Mutating an antibody Fv against cysteine-rich KTR

The starting design is an antibody Fv that rests on its target, cysteine-rich KTR, through CDR-H2, CDR-H3, CDR-L1 and CDR-L3. Nothing here has been made or tested; structures and binding outcomes alike are computed.

Target: MDIIPFENTWPYDKIGEDIYINECPYCGTRNILTAMKVKDLEWAKEEIKTYINMPCCHKRMHIVFADEDYLWTTEPLRRRERKA

Starting design: VH: EVQLVQSGAEVKKPGASVKVSCKASGYTFTDYALHWVRQAPGQGLEWIGYIYPDDGMITYARKFQGRVTMTADTSTSTVYMELSSLRSEDTAVYYCARLVDLGDTTDDYWGQGTLVTVSS VL: DVQVTQSPSSLSASVGDRVTITCRSSQSLRNPQGDNLLSWYLHKPGKAPQLLIYEASNRASGVPDRFSGSGSGTDFTLTISSLQPEDFATYYCQQSVRNPDTFGQGTKVEIK

The predicted pose of the binder on its target:
């Protein structure tokens, strides 16, 4: 139940009631203030599916869970490069 | 057009395993999860789990945890669902499906179904 | 797990009738964005299920206007405004607010 590939996690920072992402996994823009609030993060900690619309590139990050360090996502955000 | 084509019907004895395949076409295979849903005779639909191909998240319903394994082969755009330790109550039609993603997609696509019969 | 329960389990109706089916969940199906993560499916024997409604009230592509969904939180309704011959089927609601996704037990709509 609690096993998720590291590739399906992304770190976040909680500052006051706001949730920040240091680097967008899609476009690389740094220091992202998301629209997610701490109260919304608590729903993710209860396993309520949600998402973040990234303000930098408008990609939608789908979230199935959150712990104190990471958002847990449905798709991999850090794909390993594969050799041919 | 999006298509999901499943492997053919299977007849198995109790205790055996079955592996059902689902080949996807018409879309970018690695961008979407594929779900597995079954329906036993006279029963409703039952969600088994999903897999995001190419090292994405894999999730199983608790009822199937420990007996089901989902894998994907990105070179053939095919997912597999293997169910082990089969019992007669596992007799069902098994579907793979690309279901609506929250906020991203508005349509579903289903495979044709695979009948798995478990009998002694 | 989130449980969803449909009512009625079956009904008999005639072509042209207005049909309503309800779905009640054991907990709220809302997410932080206010979406209601409830879908409705149509299923006929020998065919794959077909999505009718997603996020409680949005019709899937190609679904006729006679199908509509409403409700929020824990109580939801599928309405068929004027039943057609092809609408005799079993209908399922499904929650996707948290894993595992779960289906209602189904509502069989039969010709009277």
């Amino acid at each position: 139940m609690d096993i998720i590939p590291f590739e399906n996690t992304w770190p976040y920072d909680k500052i006051g009631e706001d949730i920040y992402i240091n680097e967008c996994p899609y476009c690389g823009t740094r220091n992202i203030l998301t629209a997610m609030k701490v109260k919304d993060l608590e729903w993710a900690k209860e396993e309520i599916k949600t998402y973040i619309n990234m303000p930098c590139c408008h990609k939608r990050m789908h979230i199935v869970f959150a712990d104190e360090d990471y958002l847990w996502t449905t798709e991999p955000l850090r794909r390993r490069e594969r050799k041919a | 057009e999006v298509q999901l084509v499943q492997s053919g019907a299977e007849v198995k004895k109790p205790g055996a395993s079955v592996k059902v395949s689902c080949k996807a076409s018409g879309y970018t295979f690695t961008d979407y999860a594929l779900h597995w849903v079954r329906q036993a005779p006279g029963q409703g639909l039952e969600w088994i789990g999903y897999i995001y191909p190419d090292d994405g998240m894999i999730t199983y319903a608790r009822k199937f945890q420990g007996r089901v394994t989902m894998t994907a082969d990105t070179s053939t755009s095919t997912v597999y669902m293997e169910l082990s330790s089969l019992r007669s109550e596992d007799t069902a039609v098994y579907y793979c499906a690309r279901l609506v993603d929250l906020g991203d997609t508005t349509d579903d696509y289903w495979g044709q179904g695979t009948l798995v019969t478990v009998s002694s | 797990d989130v449980q969803v329960t449909q009512s009625p389990s079956s009904l008999s109706a005639s072509v042209g009738d207005r049909v309503t089916i309800t779905c009640r969940s054991s907990q709220s199906l809302r997410n932080p964005q206010g979406d209601n993560l409830l879908s409705w499916y149509l299923h006929k024997p020998g065919k794959a299920p077909q999505l009718l409604i997603y996020e409680a009230s949005n019709r899937a592509s190609g679904v006729p206007d006679r199908f509509s969904g409403s409700g929020s939180g824990t109580d939801f309704t599928l309405t068929i405004s004027s039943l057609q011959p092809e609408d005799f089927a079993t209908y399922y609601c499904q929650q996707s607010v948290r894993n595992p996704d779960t289906f209602g037990q189904g509502t069989k709509v039969e010709i009277k």

Binder residues are marked heavy or light, and numbering is sequential along each chain. CDR-H2 lies against target I4, V64, T74 and E75 and forms salt bridges with target R80 and R82. CDR-H3 meets the target's strands at T50, Y51, R60 and H62. CDR-L1 covers target D40, W43, T50 and Y51, while CDR-L3 gathers around target K49.

Each mutant is built on the best design so far, and its mutations carry forward only if predicted binding improves.

1. Problem: Would ordering light R30L with light P32K give me a better binder? Solution: No, a worse one is predicted. In CDR-L1, light R30 only grazes target W43 and I48, whereas light P32 nestles against target D40, W43 and T50. The mutant cannot be placed reliably. Losing the compact proline ring may be the cost, but neither mutation is tested alone.

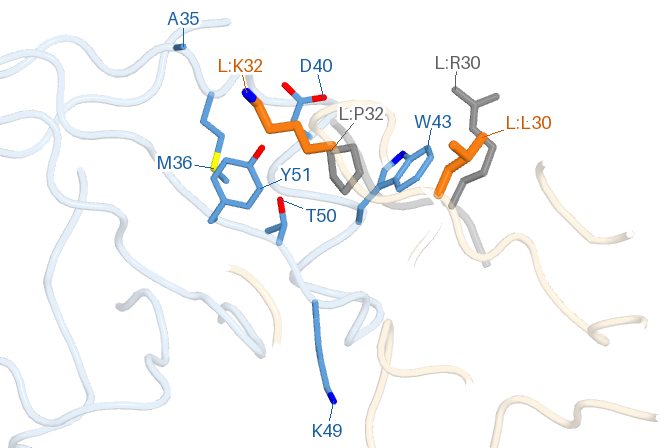
Light R30L and P32K laid onto the earlier design's pose near target D40, W43 and T50, with old side chains gray, new ones orange and target residues blue. Dashes in these pictures mark polar contacts in a single prediction; only those that persist from model to model count as bonds in the text.

2. Problem: What happens to binding when the binder carries light R30G and light N31R? Solution: Predicted binding deteriorates. Both original residues brush target W43 and I48, and light N31 also reaches target K49. No dependable pose emerges. Glycine could loosen the loop, or arginine could be too bulky and positive beside the lysine.

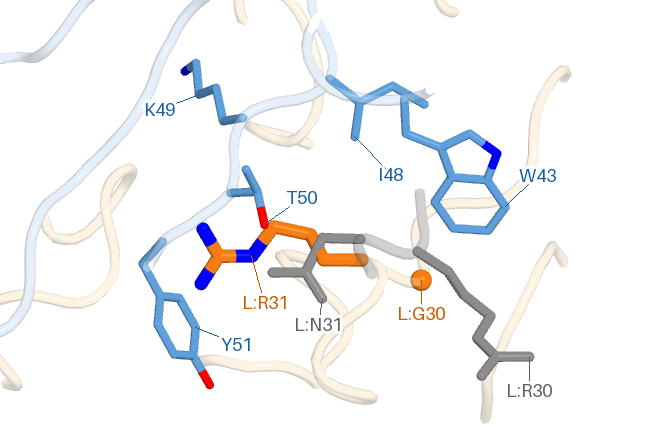
Light R30G and N31R near target W43, I48 and K49.

3. Problem: Does the mutant with light R98F and light D101E outperform the best design so far? Solution: No, it is predicted to underperform badly. In CDR-L3, light R98 hydrogen-bonds to the backbone of target E46, and light D101 forms a salt bridge with target K49. Phenylalanine's side chain cannot donate that hydrogen bond, and glutamate may misplace the charge. Without a trustworthy pose or separate mutants, the blame stays unassigned.

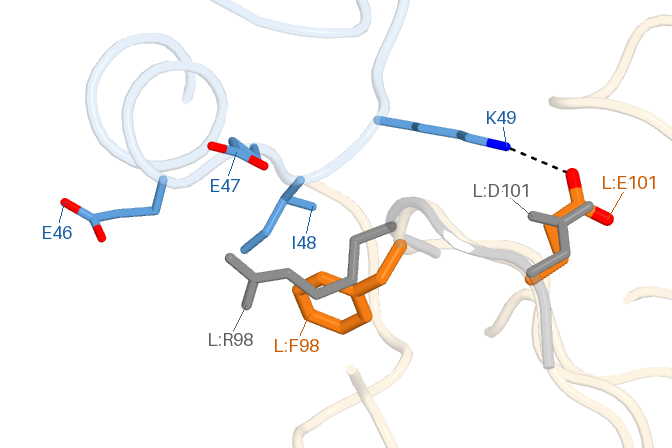
Light R98F and D101E near target E46 and K49.

4. Problem: Suppose I introduce heavy Y52M. What happens to binding? Solution: Predicted binding stays put. The CDR-H2 tyrosine lies against target T74 and E75, while methionine just reaches T74, and heavy D54 loses its salt bridge to target R82. These contacts apparently contribute little.

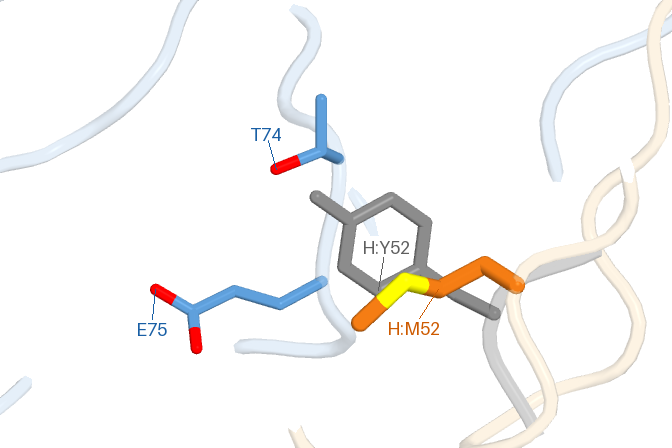
Heavy Y52M beside target T74 and E75.

5. Problem: Would ordering light N31D give me a better binder? Solution: No, a far worse one is predicted. The asparagine only skims target W43, I48 and K49, yet aspartate leaves the complex without a reliable pose. Their shapes are similar, so the likely trouble is the added charge or the lost hydrogen-bond donor.

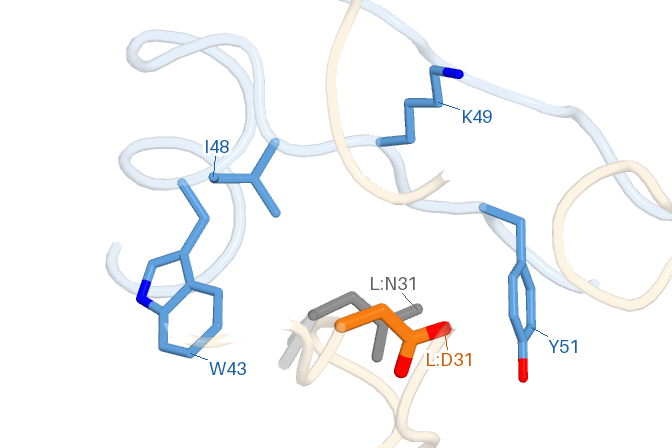
Light N31D laid onto the earlier design's pose near target W43, I48 and K49.

6. Problem: What happens to binding when the binder carries heavy D104E? Solution: Binding is expected to stay level. Either acid at this CDR-H3 position leans on target H62, suggesting there is room for the extra methylene.

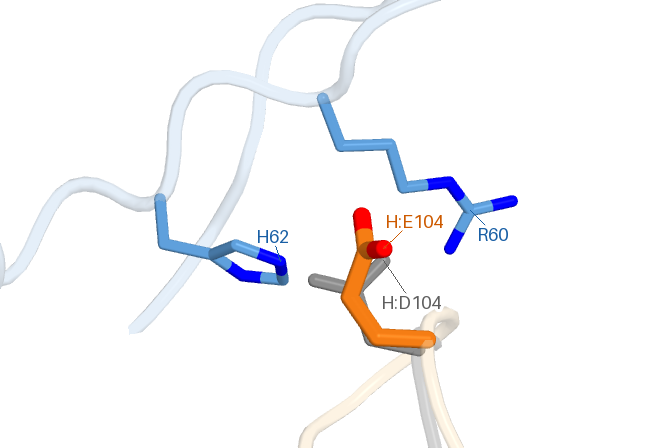
Heavy D104E near target R60 and H62.

7. Problem: Does the mutant with heavy D104N and light N31L outperform the best design so far? Solution: No, its predicted binding is far poorer. It removes a charge beside target H62 and a polar amide beside target K49, and its placement is uncertain. Given light N31D, the lost amide is a reasonable suspect, though this pair cannot prove it.

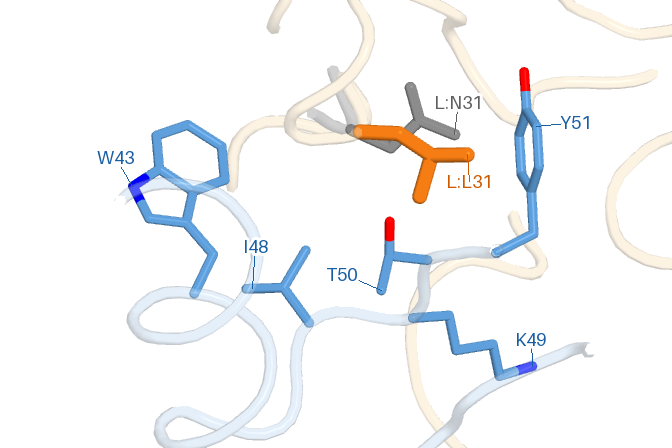
Light N31L near target W43, I48 and K49.

8. Problem: Suppose I introduce heavy D55S and light Q33N. What happens to binding? Solution: Predicted binding increases, and both mutations carry forward. In CDR-H2, heavy 55 trades salt bridges with target R80 and R82 for a hydrogen bond to the backbone of target T74 and contact with E75 and P76. A small hydroxyl may suit this loop better than an acid. Light N33 keeps the glutamine's hydrogen bonds to target T50 and the Y51 backbone. Other heavy-chain contacts shift too, and this pair alone cannot apportion the gain.

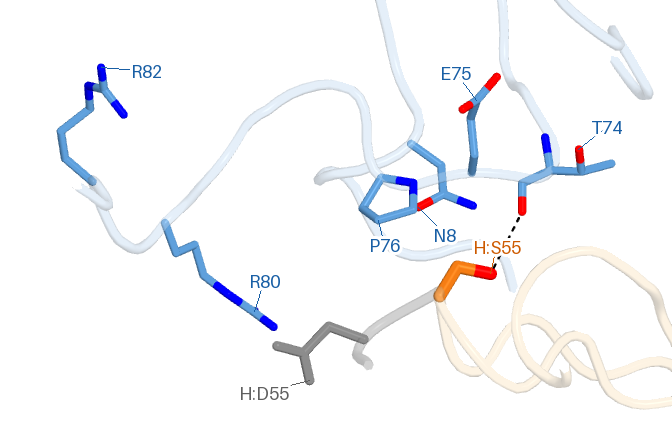
Heavy D55S among target T74, E75, P76, R80 and R82.

9. Problem: Would ordering light N31Q give me a better binder? Solution: No, the prediction is far worse. Light N31 now hydrogen-bonds to the backbone of target K49. Glutamine retains the amide but yields no credible pose, which suggests that reach matters here as well as chemistry.

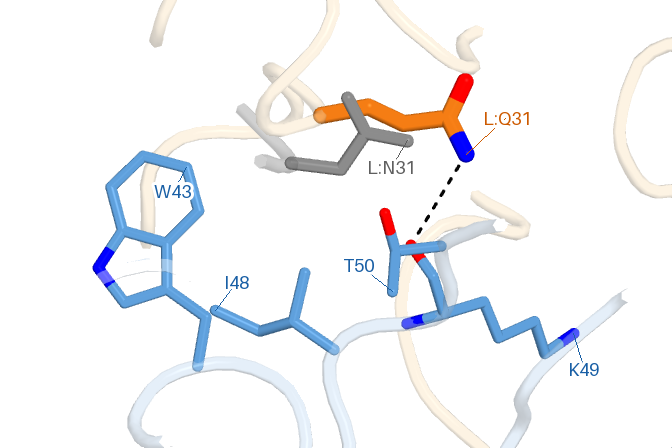
Light N31Q near target W43, I48 and K49.

10. Problem: What happens to binding when the binder carries light P100E? Solution: Predicted binding improves, and the mutation is kept. Neither residue at this CDR-L3 position touches the target consistently. Elsewhere, heavy I58 settles against target I3, while hydrogen bonds from heavy T59 to target D2 and light N99 to target K49 disappear. These contacts do not explain the gain; removing proline may let the loop adjust.

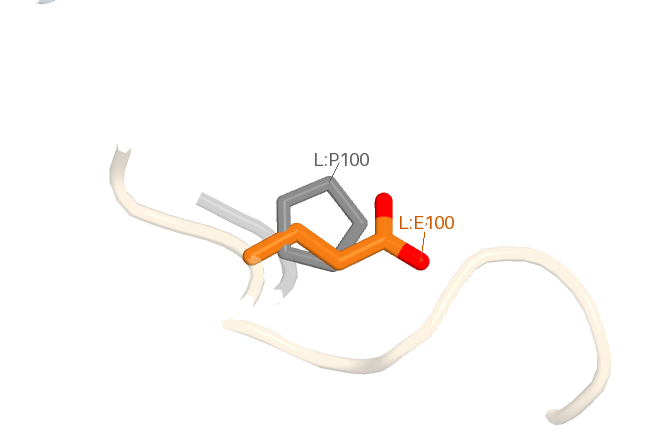
Light P100E, with no target residue close enough to draw.

11. Problem: Does the light D35L mutant outperform the best design so far? Solution: Yes, it is predicted to, and it becomes the new best. Both residues at this CDR-L1 position merely graze target Y51, so no new contact accounts for the result. Perhaps a nonpolar side chain is easier to accommodate beside that ring than a carboxylate, which prefers water.

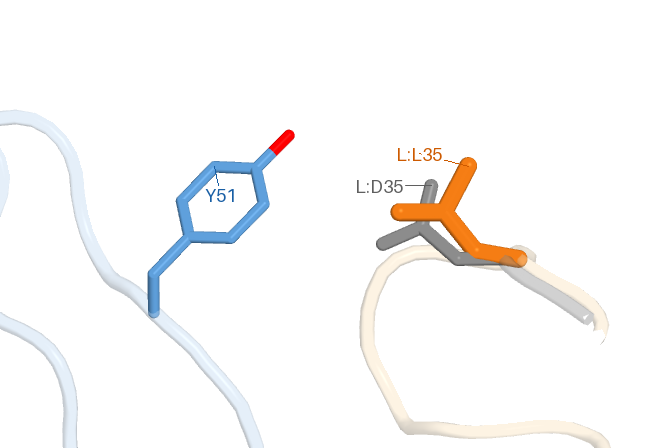
Light D35L beside target Y51.

12. Problem: Suppose I introduce heavy G56I. What happens to binding? Solution: Predicted binding holds steady. The CDR-H2 glycine brushes target I3, and isoleucine also brushes P5. Heavy S55 and M57 gain contact with target E7 and P5 respectively, without evident benefit.

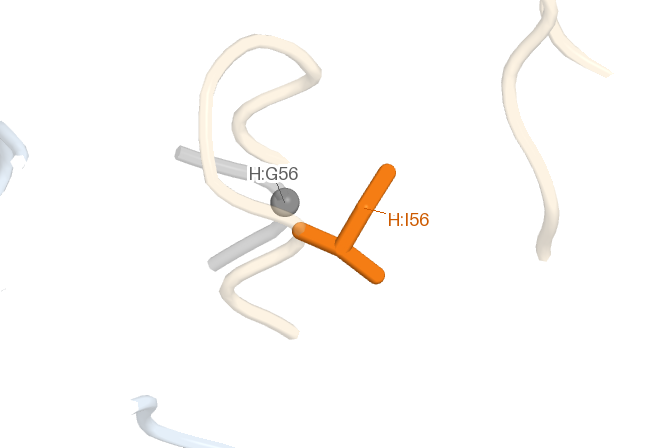
Heavy G56I, with no target residue within drawing distance.

13. Problem: Would ordering light L35I give me a better binder? Solution: No, an equivalent one is predicted, so leucine stays. Isoleucine sits more firmly against target Y51, and light R98 gains contact with target I48. The tie suggests that being nonpolar, or simply uncharged, matters more here than snug fit.

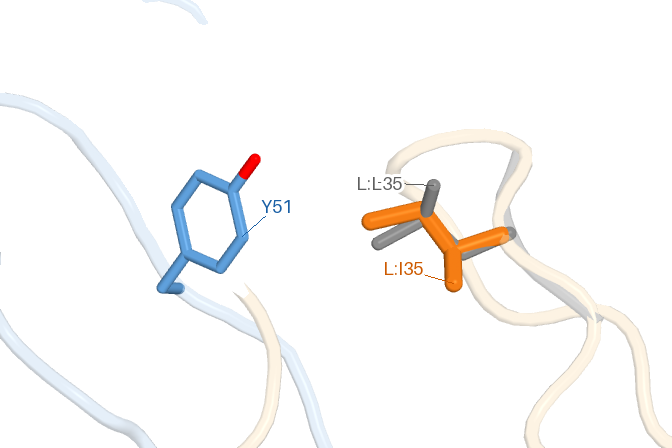
Light L35I beside target Y51.

14. Problem: What happens to binding when the binder carries heavy G56E? Solution: Modelled binding stays level. Glutamate, like glycine, scarcely meets target I3, and its neighbours again gain contact with target E7 and P5. The charge probably remains in solvent.

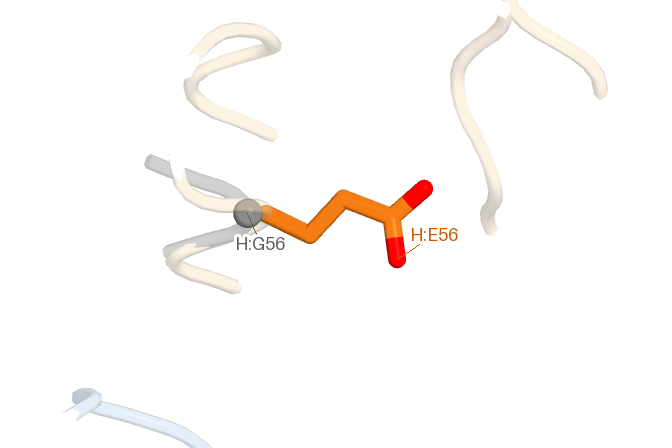
Heavy G56E, with no target residue near enough to show.

15. Problem: Does the heavy G56L mutant outperform the best design so far? Solution: No, they are predicted to perform alike. Leucine keeps the faint touch on target I3 and adds one on P5, while heavy D54 loses contact with target P76. This position seems peripheral, and glycine stays.

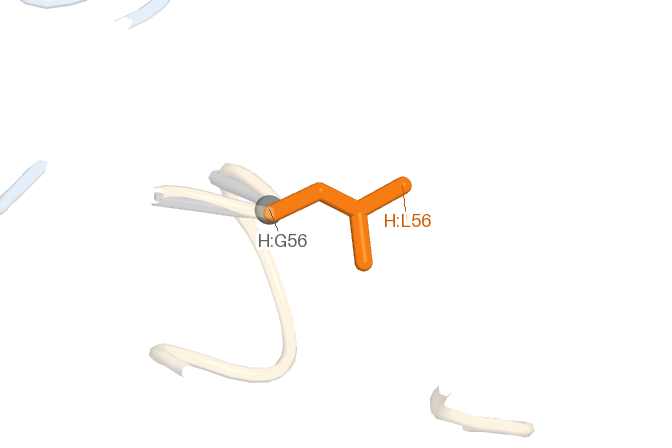
Heavy G56L, with no target residue close enough to draw.

16. Problem: Suppose I introduce heavy S55D. What happens to binding? Solution: Predicted binding decreases. Serine hydrogen-bonds to target N8 and the T74 backbone and rests against P76. Aspartate exchanges these for a salt bridge with target R82. Among other shifts, heavy I58 stops pressing on target I3, and light N99 loses its hydrogen bond to the backbone of target V64. This reversion isolates the value of heavy S55, which probably comes from its close polar fit.

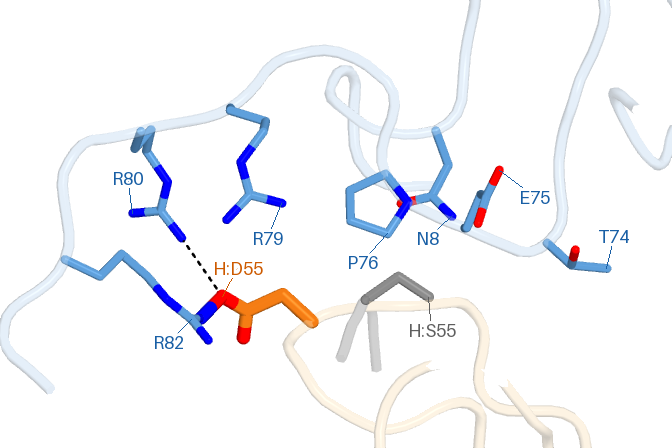
Heavy S55D among target N8, T74, P76 and R82.

17. Problem: Would ordering light D101Y give me a better binder? Solution: No, an equivalent one is expected. Light D101 by now hardly reaches target K49. Tyrosine hydrogen-bonds to that lysine, heavy D101 gains a salt bridge to it, and light V97 and R98 meet target I48. These additions may only offset the loss of a nearby negative charge.

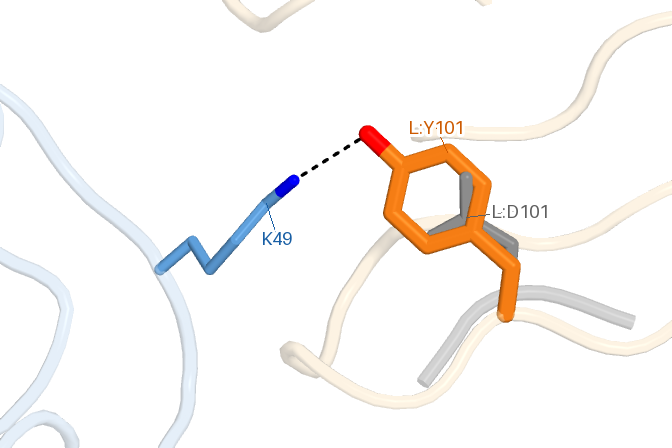
Light D101Y beside target K49.

18. Problem: What happens to binding when the binder carries light N33D? Solution: Predicted binding deteriorates. Aspartate still hydrogen-bonds to target T50 and lies against Y51, but the bond to the Y51 backbone is gone. That bond probably needs a donor, which asparagine and glutamine supply and aspartate lacks.

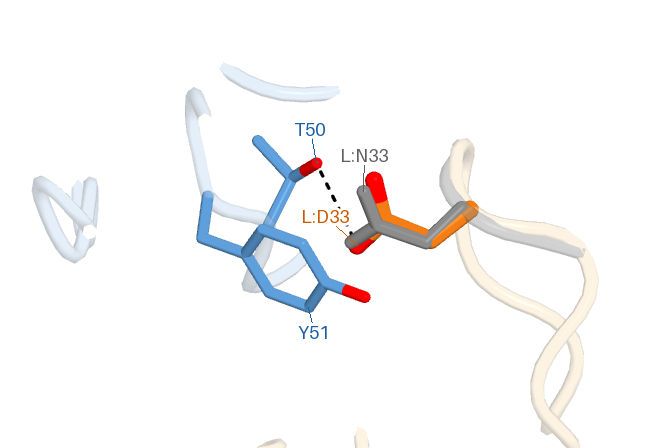
Light N33D beside target T50 and Y51.

The best design overall is mutant 11, carrying heavy D55S with light Q33N, D35L and P100E. Its modelled interface is confident, and its predicted binding is far better than the starting design's.

Final design: VH: EVQLVQSGAEVKKPGASVKVSCKASGYTFTDYALHWVRQAPGQGLEWIGYIYPDSGMITYARKFQGRVTMTADTSTSTVYMELSSLRSEDTAVYYCARLVDLGDTTDDYWGQGTLVTVSS VL: DVQVTQSPSSLSASVGDRVTITCRSSQSLRNPNGLNLLSWYLHKPGKAPQLLIYEASNRASGVPDRFSGSGSGTDFTLTISSLQPEDFATYYCQQSVRNEDTFGQGTKVEIK

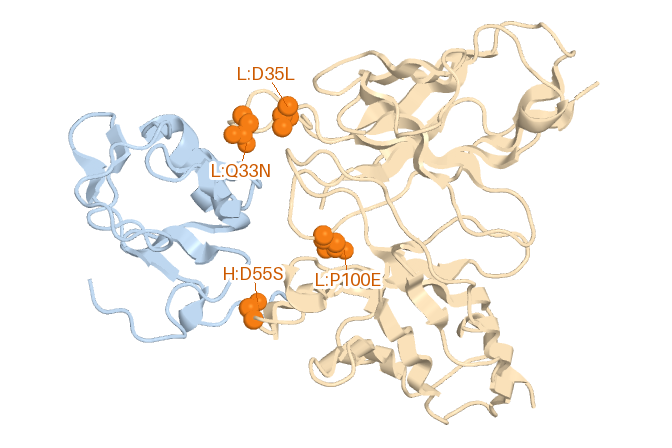
The whole final complex, with the target pale blue, the binder pale orange and side chains that differ from the start as orange spheres.

The predictions favor a binder that hydrogen-bonds closely to this target's backbone. Along target K49 to Y51, that means asparagine at light 31 and an amide at light 33, with light S96 and V97 also holding target K49. Light P32 against target W43 and light R98 bonded to target E46 are prudent to keep, although each is changed only in a pair. Leucine or isoleucine suits light 35, and glutamate is preferred to proline at light 100 for reasons that remain unclear.

On the heavy chain, the predictions favor serine at 55, beside target T74 and P76. Heavy M57 and L102 supply nonpolar contact around target V64 and Y51 respectively, though neither is varied, and heavy D54 and D104 pair with target R79 and R60. Heavy 52 and 56 tolerate the substitutions tried without gain. The changes to avoid are aspartate at light 31, light 33, light 35 or heavy 55, and a larger side chain at light 31, where even glutamine is predicted to weaken binding greatly.